# Mutating a minibinder against a pyridoxamine 5'-phosphate oxidase domain protein

The site posed a mixed chemical problem: a binder had to cover aromatic and aliphatic side chains while accommodating the charged groups and loop backbone around them. The target was a pyridoxamine 5'-phosphate oxidase N-terminal domain-containing protein from Candidatus Cloacimonadota. All structures, and all verdicts on whether binding rose, fell or held, came from computation rather than measurement.

Target sequence: MARVHESALQAEALSWIRQNQYSYLATLDKKQPRVRPIVLFSYNDAYWFITFSGDSKIQQIASNRQVEVCIPLHQDGQTGYIRLTGTASIVNNNNDKAEAAEQCYFFDEYFNGYDDPDFALISFDPSDVEFLRPGENFSQSFTLKRY

Starting 72-residue minibinder: MSEEEGKLTDERIDRIARKALKNPSDTVEEMLQKLINVYEILIHLTDDPDREKTLREMVKTLKEVLKEREEQ

Co-folded model of the target and the binder:
């Protein structure tokens, strides 16, 4: 079984990420790991999620940007995953929040515009990927390349 | 900062659900599917495990009701 070229492997992983928005976000509460579901979405070659501004994940990210996102994969009764290691940042720029509100397909159902005080936007900058294709026994790991 | 500030509340959930259901032309099945979709996203927006559990139970119930209606 031939290994996929690294650029082709990255393209495949990114395709799975776009198809599987439901994911889990790991943060640190000091030394305590915390995990919860998120919806990861993408536009402008960047990754984002929205959440409520008073939630504990906000304070955790503000205190420690290091996070991991795990995306479960399923195909034909087989399971896999993508694990994305990287950093998260709270976005305070109004133009960026307004654009995210326009690009997020579900935004208007949950928030009253980009200036809703309950709306928080988080950017996620993945650097490292562990990819287990559904049905395979061994994962492949690589560093994301950005141009 | 208050414990409720910036968090998902029952009032906000009710408002979101009412907004999703304001199309008077929706069938009962379409209304059920819209509620399922709303609650599934809310599961992924909240950091409260008790609320997540309640929302997951609601989704399960709504899916069961929808399935029963579509089999009739």

Each candidate was made from, and compared with, the current lead, which at first was the starting design.

## Leu8 to Met

Binder Leu8, in the loop before helix 1, rested against target Phe52. Mutating it to Met left predicted binding essentially unchanged, and the lead stayed. Met still touched Phe52, suggesting that another sizeable nonpolar side chain could serve here.

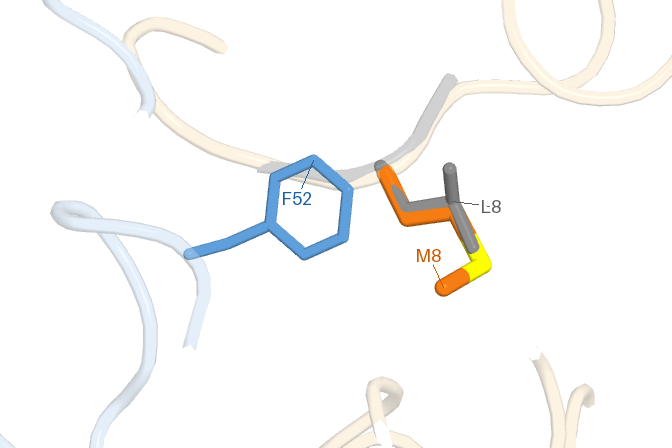
Leu8 to Met beside target Phe52, with the old side chain gray, the new one orange and the target blue. Only one of the repeated predictions is pictured each time, with dashes for its possible hydrogen bonds; the text goes by what most predictions agree on, which may be fewer bonds.

## Leu8 to Glu

The same partner of target Phe52 was next mutated to Glu. The predicted loss was large, and the binder could not be placed reliably. A carboxylate was probably a poor match for the aromatic surface.

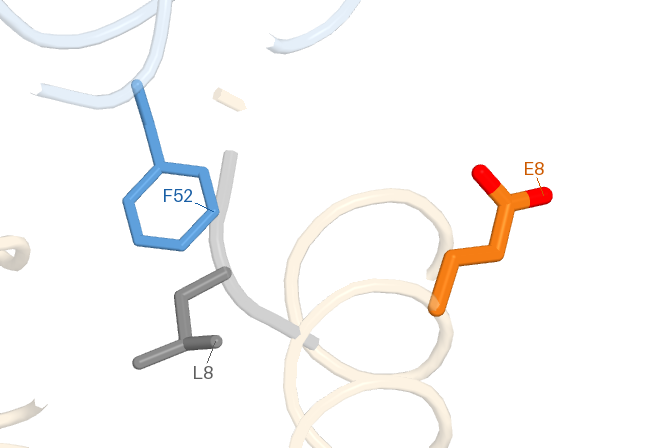
Leu8 to Glu, laid onto the earlier design's pose, with target Phe52.

## Leu45 to Ser

Binder Leu45, in helix 2, nestled among target Ile50, Phe52, Phe106 and Tyr110, its backbone hydrogen-bonded to Thr51. Ser came out far behind in the prediction, with no dependable binding geometry. The small polar side chain presumably left this hydrophobic pocket unfilled.

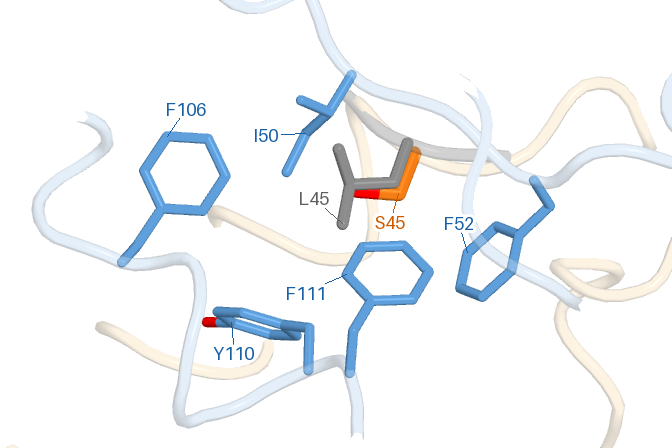
Leu45 to Ser, laid onto the earlier pose, with target Ile50, Phe52, Phe106, Tyr110 and Phe111.

## His44 to Leu, Asp47 to Glu and Arg56 to Met

Binder His44 lay against target Tyr22, Pro37, Ile38 and Val39. Binder Asp47 formed salt bridges with target Arg36 and Lys57, while binder Arg56 only grazed target Pro37. Together, the mutations were computed to be unfavorable.

Leu44 lost target Ile38, Glu47 kept both salt bridges but lost a backbone hydrogen bond to target Asp55, and Met56 made no lasting contact. No single mutation could be blamed.

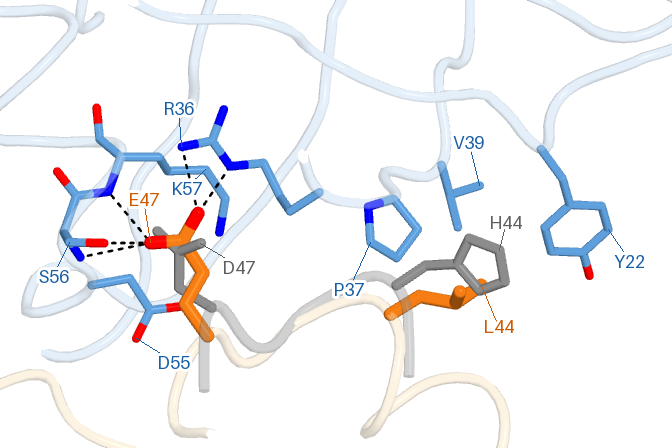
His44 to Leu and Asp47 to Glu near target Tyr22, Arg36, Pro37, Asp55 and Lys57.

## Leu45 to Ile

This candidate replaced the binder leucine in the target's hydrophobic pocket with its isomer. The mutation was predicted to weaken binding. Ile retained target Phe52 and Tyr110 but lost Ile50 and Phe106, perhaps because branching nearer the backbone limited its reach.

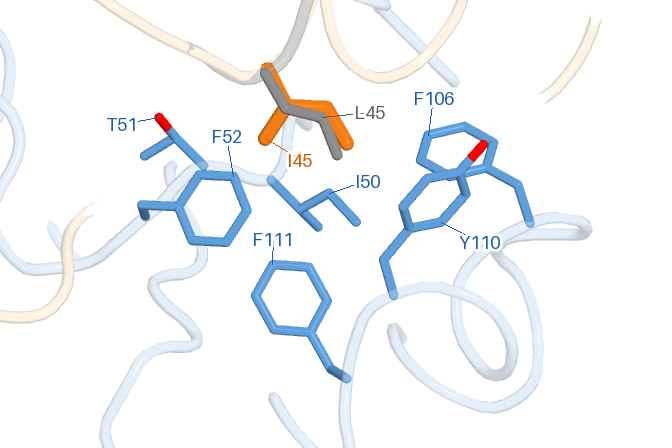
Leu45 to Ile among target Ile50, Phe52, Phe106 and Tyr110.

## Ile41 to Arg

Binder Ile41, in helix 2, touched target Tyr22, Phe106 and Tyr110. Arg came out ahead in the prediction, and this candidate became the current lead.

Arg41 still lay against target Phe106 and Tyr110, and added a salt bridge to Glu109 and a hydrogen bond to Tyr110. Its hydrocarbon stem likely preserved packing while its charged tip reached the pocket's polar rim. Binder Lys19 also gained a hydrogen bond to target Asn112.

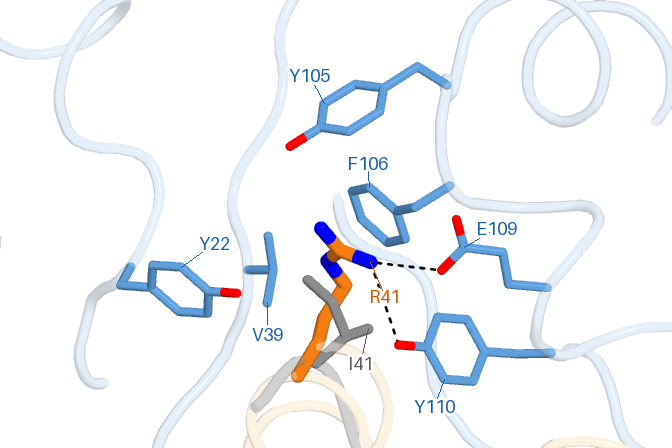
Ile41 to Arg with target Tyr22, Phe106, Glu109 and Tyr110.

## Gly6 to Asn, Arg41 to Lys and Thr46 to Asn

Binder Gly6 paired its backbone with that of target Ser53 and Gly54, binder Arg41 bridged to target Glu109, and binder Thr46 touched target Phe52. The combination was predicted to weaken binding greatly, and no trustworthy complex emerged. Losing glycine's flexibility, arginine's hydrogen bonding or threonine's packing could each have contributed.

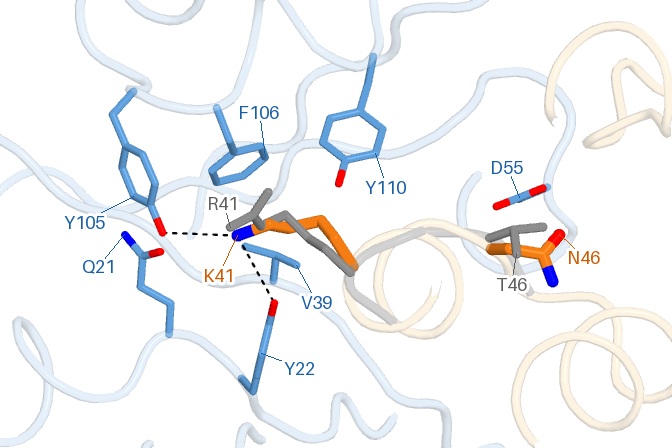
Arg41 to Lys and Thr46 to Asn with target Tyr22, Asp55, Phe106 and Tyr110.

## Glu3 to Asp

Binder Glu3, near the N-terminus, had no persistent target partner. Shortening it to Asp was computed to be neutral and was not carried forward. Asp made no lasting contact either, which probably explained the indifference.

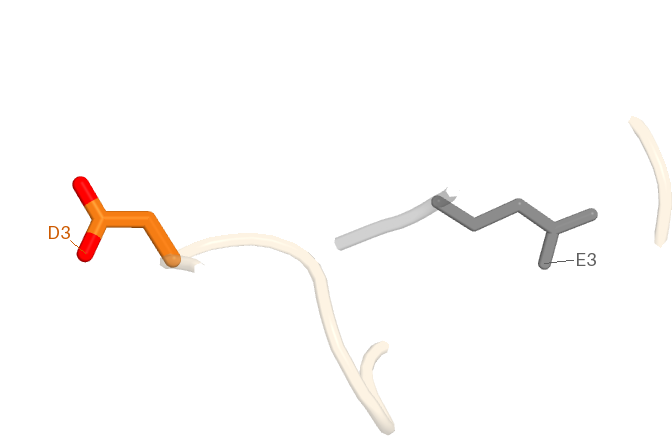
Glu3 to Asp, with the old binder laid onto the new pose and no target residue close enough to draw.

## Thr46 to Pro

Binder Thr46 sat just after helix 2, against target Phe52. Pro brought a large predicted loss. It still touched Phe52, but binder Gly6 lost its hydrogen bond to target Ser53, and binder Lys7 came away from target Gly54. Proline's constrained backbone may have altered how the binder was seated.

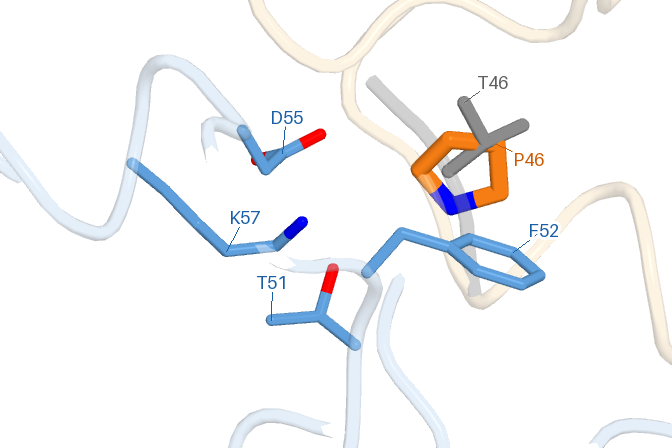
Thr46 to Pro beside target Thr51, Phe52, Asp55 and Lys57.

## Asn37 to Leu, Leu45 to His and Thr46 to Val

In the current lead, Asn37 brushed target Tyr110, Leu45 contacted target Val39, Phe52 and Tyr110, and Thr46 also met Phe52. This candidate fell far behind in the prediction and had no reliable placement. Burying a polar imidazole in the pocket was a plausible cause, though that mutation was not isolated.

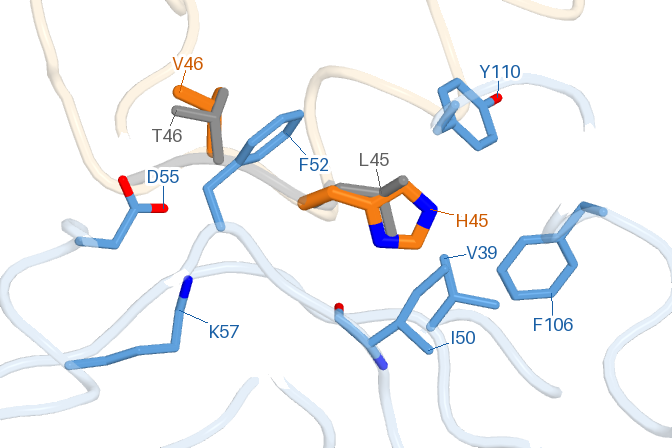
Leu45 to His and Thr46 to Val with target Val39, Ile50, Phe52 and Tyr110.

## Leu8 to Thr

Binder Leu8, the loop's contact with target Phe52, became Thr. The result was computed to be strongly unfavorable. Thr held no steady contact, and binder Gly6 and Lys7 let go of target Ser53 and Gly54. A longer nonpolar side chain seemed necessary to pin this loop down.

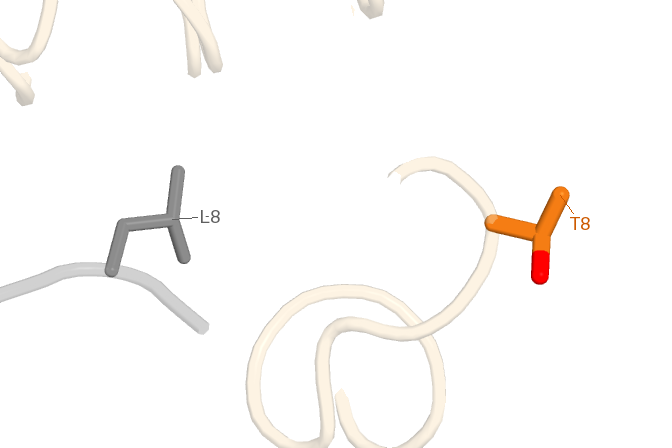
Leu8 to Thr, with the old binder laid onto the new pose and no target residue within drawing range.

## Arg41 to Gln, Ile43 to Trp and His44 to Arg

Along binder helix 2, Arg41 engaged target Phe106, Glu109 and Tyr110, Ile43 skimmed target Pro37, and His44 covered target Tyr22, Pro37 and Val39. Mutating all three gave a predicted loss.

Arg44 kept the histidine's partners, and Trp43 found none. Gln41 hydrogen-bonded to target Tyr22 but gave up Phe106 and the Glu109 salt bridge, a likely but unproven source of the decline.

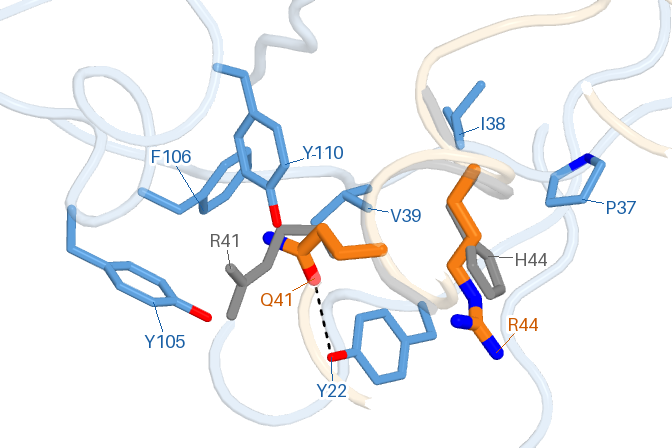
Arg41 to Gln and His44 to Arg with target Tyr22, Pro37, Val39, Phe106 and Tyr110.

## Arg12 to Lys, Leu45 to Met and Glu52 to Gln

Binder Arg12, in helix 1, formed salt bridges with target Asp116 and Asp118 and contacted Phe52 and the Tyr110 backbone. Binder Leu45 occupied the pocket, while binder Glu52, in helix 3, had no steady partner. The set was predicted to strengthen binding and became the current lead.

Met45 kept target Phe52 and Tyr110, exchanged Val39 for Ile50 and Phe111, and added a backbone hydrogen bond to Lys57. Lys12 retained only target Asp118, and Gln52 scarcely reached target Pro37. Flexible methionine may have fitted the pocket better, but the gain belonged to the three mutations together.

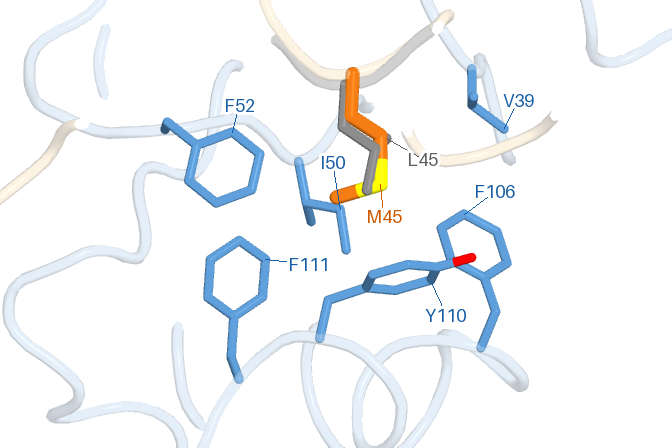
Leu45 to Met among target Ile50, Phe52, Tyr110 and Phe111.

## Lys12 to His, Ile43 to Val and Thr46 to Asn

On the binder, Lys12 paired with target Asp118, Ile43 grazed target Pro37, and Thr46 leaned on target Phe52. The candidate came out behind in the prediction.

His12 touched Phe52 but replaced the salt bridge with a hydrogen bond, Val43 changed little, and Asn46 lost Phe52. Weaker charge pairing, poorer packing at position 46 or both may have been responsible.

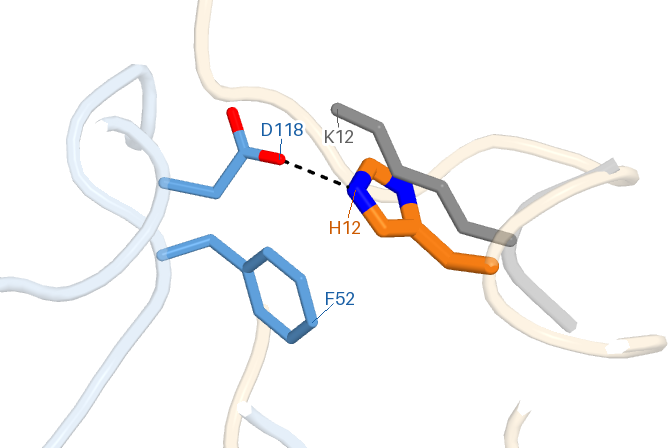
Lys12 to His with target Phe52 and Asp118.

## Lys67 to Glu

Binder Lys67, in helix 3, made no sustained contact with the target. Reversing its charge left predicted binding about level, so the current lead stood. Glu also lacked a partner, apparently lying too far away to matter.

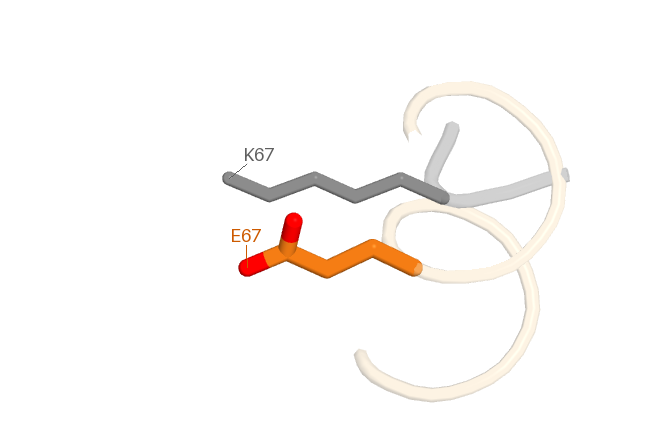
Lys67 to Glu, with no target residue near enough to draw.

## Lys7 to Gln, Arg15 to Lys and His44 to Glu

Binder Lys7 touched target Gly54, and binder Arg15 brushed target Asn112 and Asp118. Binder His44 lay on target Tyr22 and Pro37, pairing backbones with Ile38. A large predicted loss followed these mutations.

Gln7 added a hydrogen bond to Gly54, Lys15 had no stable contact, and Glu44 kept its packing but lost the Ile38 bond. Binder Gly6 also lost target Ser53, and binder Arg41 lost target Tyr22 and Tyr105. An acid may have suited the largely nonpolar patch poorly, but the contacts did not fully explain so large a drop.

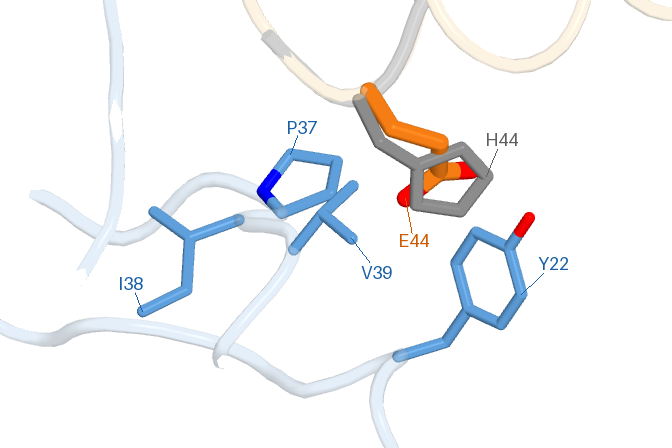
His44 to Glu against target Tyr22, Pro37, Ile38 and Val39.

## The design with Lys12, Arg41, Met45 and Gln52

The best design overall carried Ile41 to Arg, Arg12 to Lys, Leu45 to Met and Glu52 to Gln. It came out far ahead of the start in the prediction, with a confidently modelled interface.

Final sequence: MSEEEGKLTDEKIDRIARKALKNPSDTVEEMLQKLINVYERLIHMTDDPDRQKTLREMVKTLKEVLKEREEQ

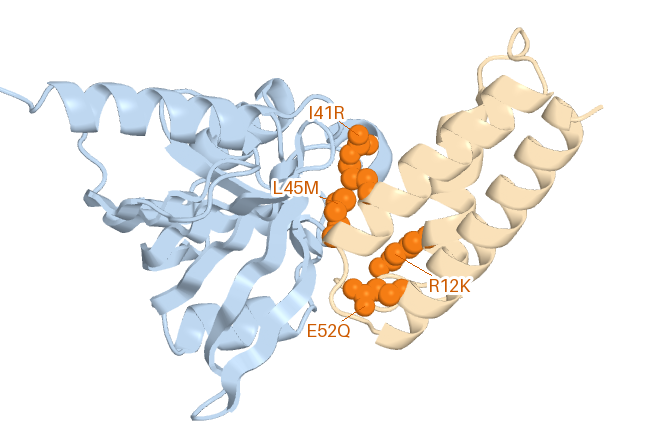
The final complex, with the target pale blue, the binder pale orange and the side chains that differ from the start as orange spheres.

The predictions favored nonpolar packing around target Phe52 and Tyr110: Met or Leu at binder position 45 and Leu or Met at 8, supported by binder Ile16, Val38, Leu42 and Thr46. At 41 they favored Arg, which combined packing with a salt bridge to target Glu109.

Around that core, the favored designs kept a positive residue at 12 for target Asp118, Asp47 for target Arg36 and Lys57, His44 against target Tyr22 and Pro37, and Gly6 along the backbone of target Ser53 and Gly54. These four binder positions were only mutated in combinations, so their individual requirements remained less certain.

The predictions disfavored Glu or Thr at binder position 8, Ser or Ile at 45, and Pro at 46, while the mutations tried at 3 and 67 made no appreciable difference.